What a nanobody loop meets on the edge of PqqD

The surface this binder covers is an exposed strand of the target with a greasy groove beside it. The target is coenzyme PQQ synthesis protein D (PqqD) from Actinomycetes, and the sequence shown may be one domain of it. The strand offers its backbone to any partner that can pair with it, along with tyrosine, tryptophan and isoleucine side chains. Two helices line the groove with leucine, alanine and threonine, and an aspartate sits among them.

Target sequence: MVTFAARVILTETEHGTVLLDERTGRYWITNDTATTVLRSFAEGGTVLDAASALCESNPGLDMNDAERDVTALLDQLRHGGLVLS

The binder is a nanobody, a single antibody domain that touches its target mostly through three loops, CDR1 to CDR3. Its residues are counted straight along the chain.

Starting binder: QVQLQESGGGLVQPGGSLRLSCSASGSISRFIAMGWYRQALGKQRELVANIFSFGKIIYIDSVKGRFTISRDNAKNMVYLQMNSLKPEDTAVYFCNAASQKGFITQLTDGYWGQGTQVTVSS

This is the structural model for those sequences.
């Protein structure tokens, strides 16, 4: 289960999600792929749930590739301090 | 490689106005976001205003209603119109441009200009 830090505000836009860390004042912008993953995590989804959502929205993307993409995004979120685990 | 050059800084009295310009050495349409940051003496660099390629604009609360960010894609320019200036606005102002790479991009990891000094004397 992936949990965003309470100070992080997510705002979806037509091009991606804007993330604001209210403690540091830092901003990030995601692509559409990451928005799908973030949406799944916000709904309590697992890495597998997010990967499944990516496969549904991207015909031809296999599950192993999707899991790798989700894991890479999760690592970047952790490095930025945007998630608790 | 993209180069950013700020201009328009200077000394101004409280209540005055300045217009900052940022010139890019290439097309600004390739950037997901361009913006202005500022750094006062002894403080961390902070966002002032940001404009995304899809039209969303963000201002920090202390400048809302006084500052206006805009862009001119044909001229590869980004501007910051600063009205009703206060001594607290004194800082070096930096232009920033970020390209989206991969899943997530921290906006400060992009390109930076060298900065232009804005001084509001009391």

In the starting model, CDR3 does most of the work. Binder F103, T105 and L107 pair backbone to backbone with target N31, I29 and Y27, like one more strand added to a sheet. The F103 side chain packs against T33, D69 and L73 of the target, and I104 reaches W28, T30, L73 and Q76. Around them, I32 in CDR1 and F52, F54 and I58 in CDR2 cover I29, V18, T13, H15 and Y27. Structures and binding verdicts alike are computed, the verdicts from how the predicted interfaces score, and nothing here is measured. Each variant below changes the best design so far, called the running best.

What does a proline do in the middle of the pairing stretch? The change is Q106->P in CDR3, where Q106 lies against target W28. The variant ranks far lower than the running best, which stays as it is. P106 still touches W28, and Q100 even gains contact with I29 and T30, so side-chain contacts don't explain the drop. Proline's rigid ring and missing backbone N-H may suit this paired segment poorly.

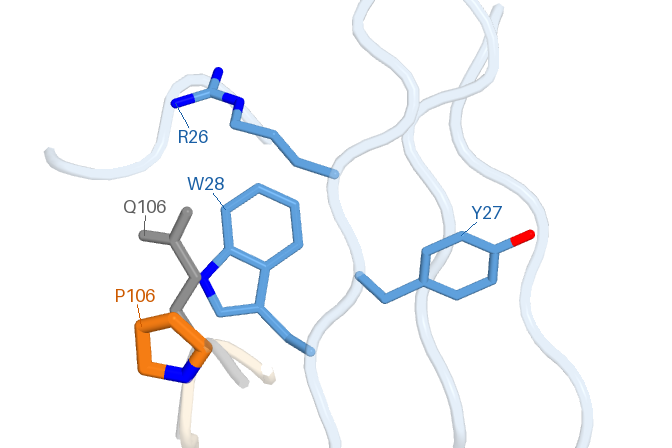
Q106->P in close-up, with the old side chain gray, the new one orange and target residues R26, Y27 and W28 blue. The close-ups each come from a single predicted structure, whose polar contacts are dashed; only those that persist from model to model count as bonds in the text.

Could a histidine serve at the start of the CDR3 contact region? Q100 uses its side chain to hydrogen-bond the backbone of target T30 and also touches N31; the change is Q100->H. By the model, this variant is less likely to bind, and it is set aside. H100 rests on I29 instead, and the bond to T30 is gone, which probably accounts for the loss.

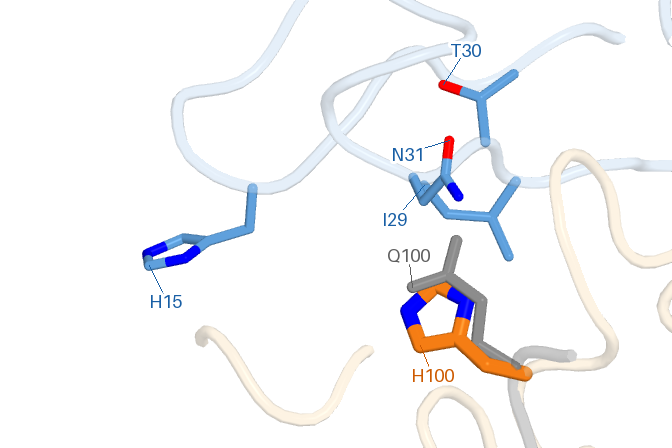
Q100->H beside target residues H15, I29, T30 and N31.

Target R26 is positively charged and close to position 106, so what would an acid do there? Q106->D replaces the glutamine that lies against W28. The change is predicted to be neutral, and the running best is kept. D106 does form a salt bridge with R26 and keeps its contact with W28. Perhaps the cost of stripping water from two charges cancels what the bridge gives.

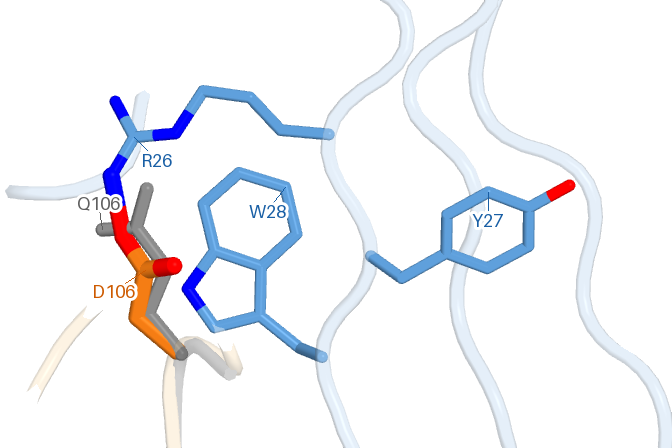
Q106->D near target residues R26, Y27 and W28.

How do the two side chains at the groove respond to being changed together? F103->K replaces the aromatic ring against T33, D69 and L73, and I104->Y replaces the isoleucine that touches W28, T30, L73 and Q76. The pair scores far below the running best and is not carried forward. The model no longer places either residue reliably against the target, so the contacts cannot say which change does the damage.

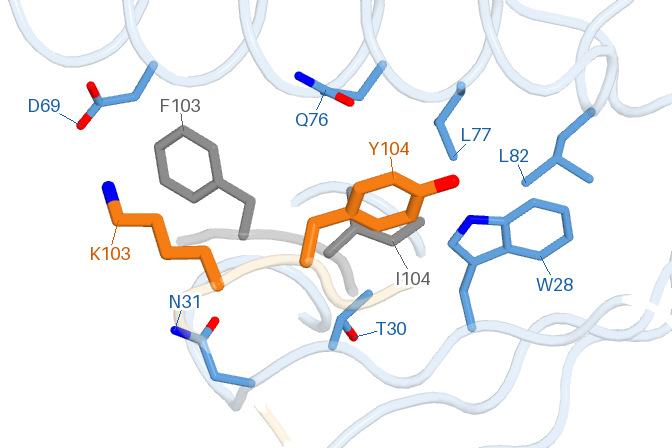
F103->K and I104->Y, with target residues including W28, T30, N31, D69 and Q76.

What if the ring at 103 is simply larger? F103->W keeps an aromatic side chain where F103 packs on T33, D69 and L73. This variant is predicted to improve binding, and W103 joins the running best. The backbone pairing with N31 remains, while the side chain now also reaches N31, A34 and L54. A broader aromatic surface likely fills more of the groove.

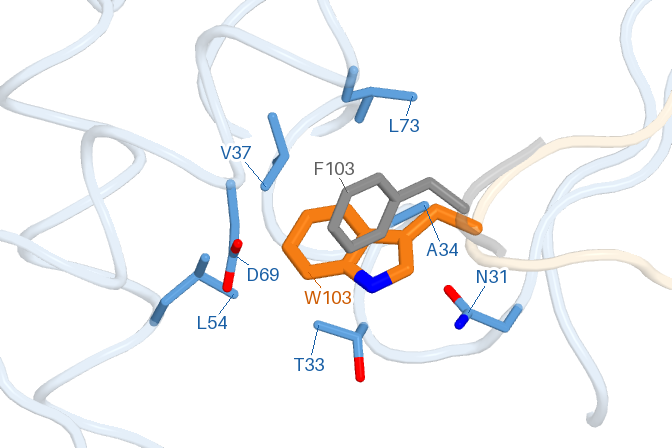
F103->W among target residues N31, T33, A34, V37, L54, D69 and L73.

Does the side chain matter at T105, whose listed contact is a backbone pairing with target I29? The change is T105->D. It is predicted to be strongly deleterious, so the threonine stays. D105 loses the pairing and only grazes W28. A negative charge seems a poor fit for this strand-like position.

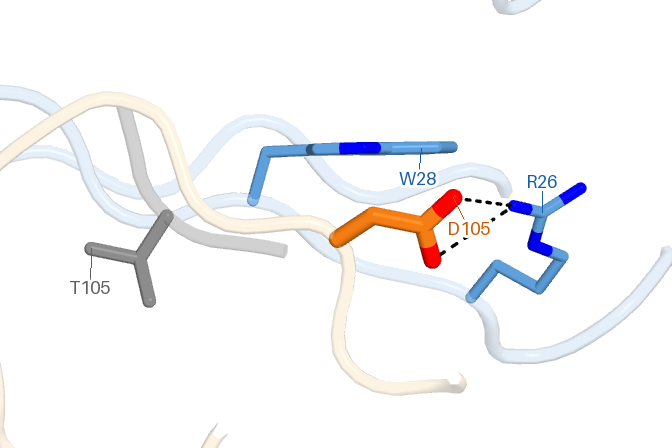
T105->D near target residues R26 and W28, with the old binder laid onto the new pose.

In CDR1, can a polar ring stand in for a greasy chain? I32 packs on target I29, and the change is I32->H. Ranked against the running best, the variant falls far lower and is dropped. H32 still touches I29, though W103 loses its contact with N31. Histidine is more polar than isoleucine, which may make it a weaker partner for I29.

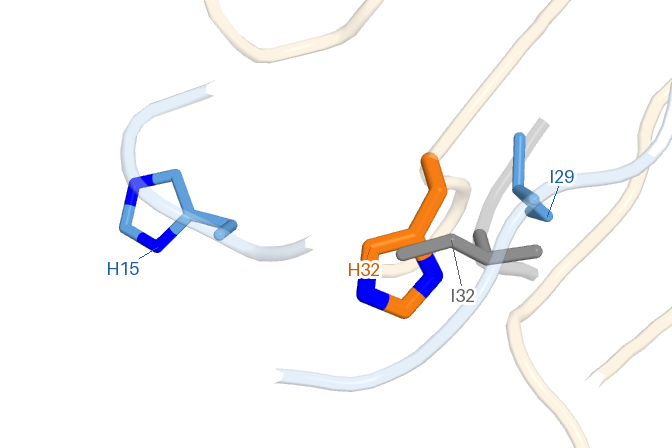
I32->H beside target residues H15 and I29.

What can a residue do from the rim of the interface? T108, near the end of CDR3, has no steady contact with the target, and the change is T108->D. The model scores this variant above the running best, so D108 is carried forward. The new side chain makes only slight contact with R26. Opposite charges may attract here, but so light a touch leaves the gain only partly explained.

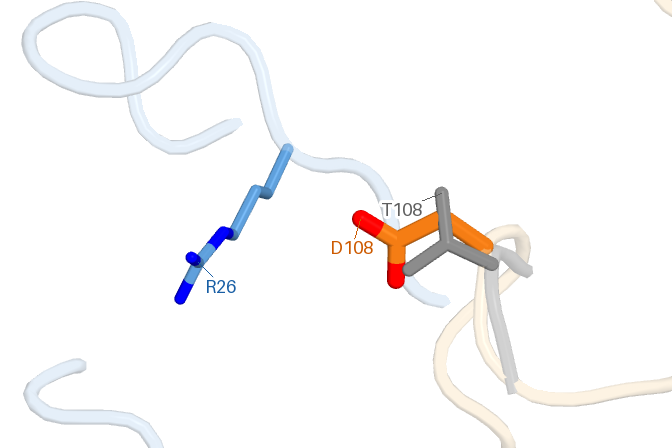
T108->D near target residue R26.

Is I58 in CDR2, which packs on target Y27, open to a small polar residue? The change is I58->S. It is predicted to impair binding, and I58 is retained. S58 gains a hydrogen bond to Y27, but K56 loses T13 and L107 loses I29. One polar bond probably doesn't repay the lost greasy surface.

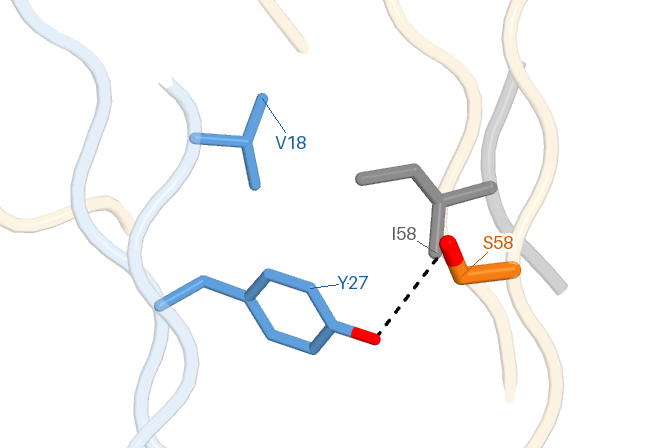
I58->S beside target residues V18 and Y27.

And if the same isoleucine, still packed on Y27, becomes an acid? The change is I58->D. This one also ranks lower than the running best, which is unchanged. D58 stays in contact with Y27, while L107 again loses I29. As with serine, a polar side chain seems to suit this spot less well than a greasy one.

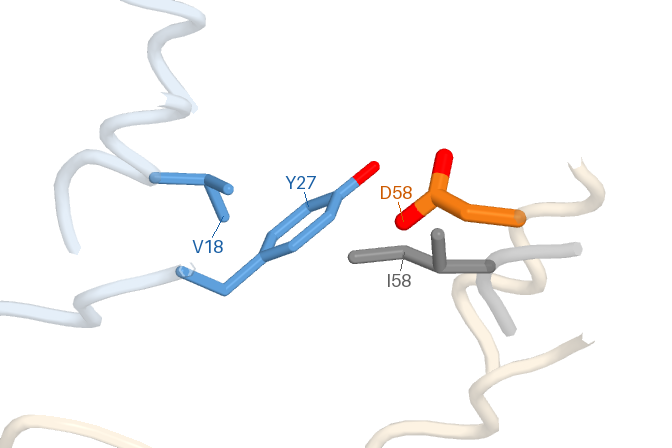
I58->D beside target residues V18 and Y27.

What do two tyrosines bring, one in CDR2 and one in CDR3? F54->Y alters a ring that packs on T13, H15 and I29, and Q106->Y alters the glutamine against W28. Together they score far below the running best and are discarded. The whole pose shifts: Y54 now meets T11, T13 and V18, Y106 meets W28 and Q76, and L47 and F52 lose their contacts with Y27 and I29. The loss belongs to the pair, since nothing here separates them.

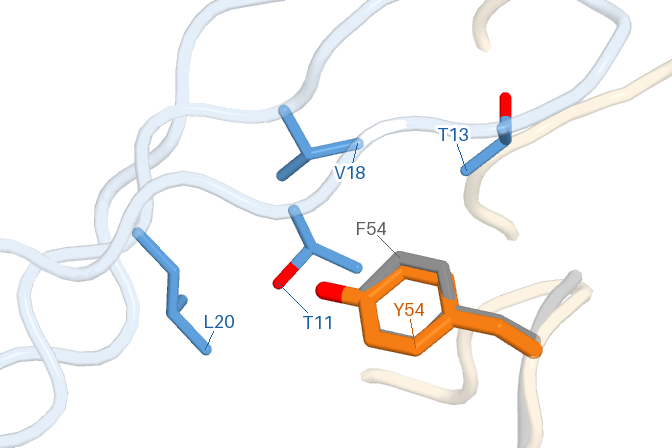
F54->Y near target residues T11, T13, V18 and L20, with the old binder laid onto the new pose.

What about F54 on its own, exchanged for a long charged chain? The change is F54->R, at the phenylalanine that covers T13, H15 and I29. The prediction is markedly deleterious, and F54 remains. R54 hydrogen-bonds H15 but no longer covers T13 or I29, and I58 loses Y27. The bond likely can't replace the lost aromatic packing.

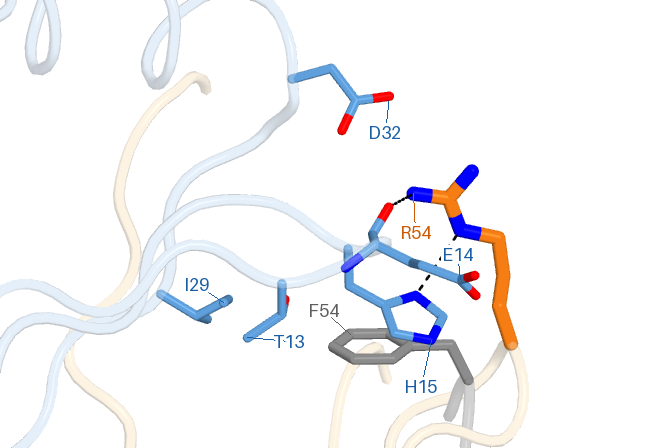
F54->R near target residues T13, E14, H15, I29 and D32.

Can a longer side chain do more at position 100? In the running best, Q100 makes only light contact with N31, and the change is Q100->R. This variant is more likely to bind, by the model, and R100 is carried forward. Its side chain hydrogen-bonds the backbone of both H15 and T30, although L107 loses I29. Arginine's length and several N-H groups plausibly let it serve two partners at once.

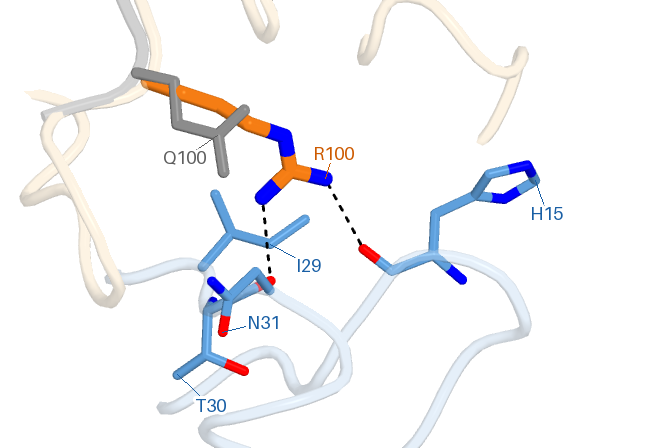
Q100->R among target residues H15, I29, T30 and N31.

What follows when a residue away from the target changes along with one that faces it? A98->V sits at the base of CDR3 with no steady target contact, and Q106->R replaces the glutamine against W28. The pair is predicted to be beneficial, and both changes join the running best. V98 still has no steady contact. R106 keeps W28 but sits close to R26, a like charge that should not help, while L107 regains I29. The contacts don't settle which change earns the gain.

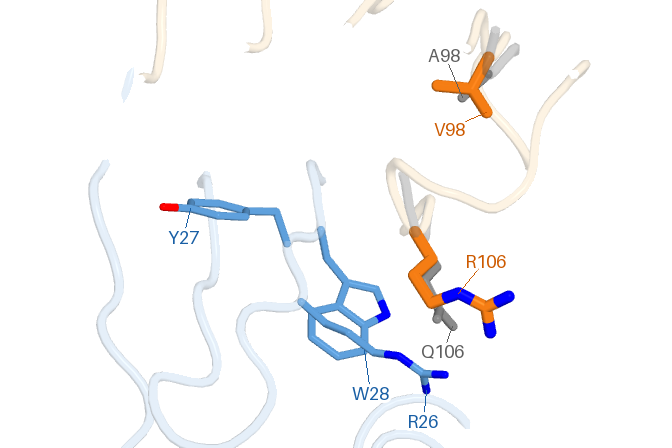
A98->V and Q106->R, with target residues R26, Y27 and W28.

Is arginine special at 106, or would another positive residue do? R106 lies on W28 near R26, and the change is R106->K. The two rank about level, so the arginine stays. K106 makes the same contacts, including the closeness to R26. With charge and contacts both preserved, a neutral result is unsurprising.

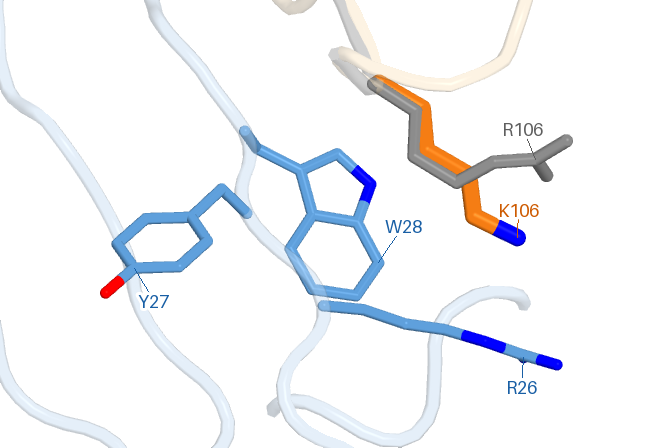
R106->K beside target residues R26, Y27 and W28.

Does T105, paired through its backbone with I29, need its hydroxyl? The change T105->V removes it and keeps a similar size. The variant is predicted to be neutral, and the threonine is kept. The backbone pairing survives intact, which suggests that the hydroxyl adds little.

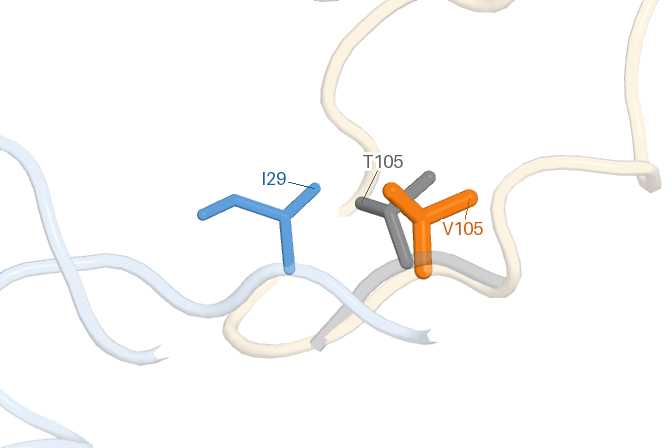
T105->V beside target residue I29.

Would two phenylalanines fill the groove as well as a tryptophan and an isoleucine? W103->F alters the ring that reaches N31, T33, A34, L54, D69 and L73, and I104->F alters the chain on W28, T30, L73 and Q76. The variant scores below the running best, which stands. F104 adds L19 and L77, but F103 gives up N31, A34 and L54, and L107 loses I29. The lost groove contacts may outweigh the new ones, though the two changes are not tested apart.

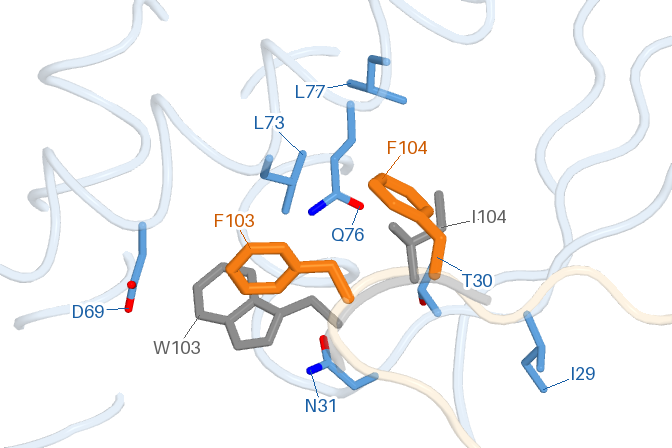
W103->F and I104->F among target residues I29, T30, N31, D69, L73, Q76 and L77.

The best design therefore carries A98->V, Q100->R, F103->W, Q106->R and T108->D, and it is predicted to bind far better than the start.

Final binder: QVQLQESGGGLVQPGGSLRLSCSASGSISRFIAMGWYRQALGKQRELVANIFSFGKIIYIDSVKGRFTISRDNAKNMVYLQMNSLKPEDTAVYFCNAVSRKGWITRLDDGYWGQGTQVTVSS

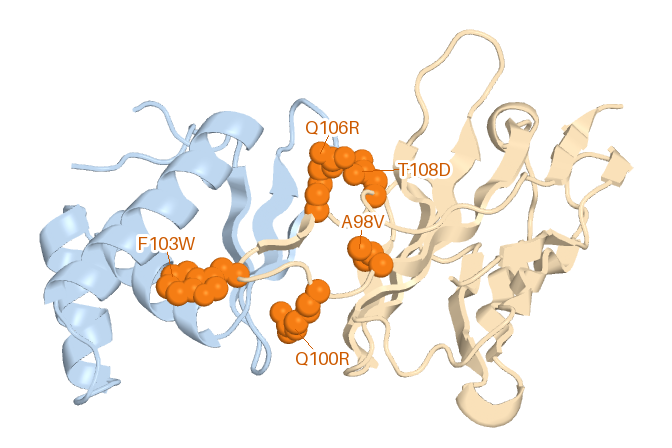
The whole final complex, with the target pale blue, the binder pale orange and the side chains that differ from the start shown as orange spheres.

What does this target want from a binder? The predictions favor a CDR3 that pairs with the edge strand through 103, 105 and 107. At 103 they favor a large aromatic side chain for the groove, with tryptophan ahead of phenylalanine when that change is made alone. At 105, threonine and valine do equally well, and aspartate should be avoided. Position 100 rewards a side chain long enough to hydrogen-bond the backbone of H15 and T30, as arginine does and histidine does not.

Around that core, I32 and I58 are best left greasy, since every polar replacement tried there ranks lower. F54 should not become arginine; tyrosine is doubtful, having been tried only alongside another change. I104 looks well suited to its place, but it too was changed only in company. Position 106 tolerates several side chains against W28, with proline the clear one to avoid, and an acid at 108 is favored near R26. Contacts alone are an uneven guide: a new salt bridge or hydrogen bond helps, by these predictions, only when it doesn't cost the greasy packing or the strand pairing.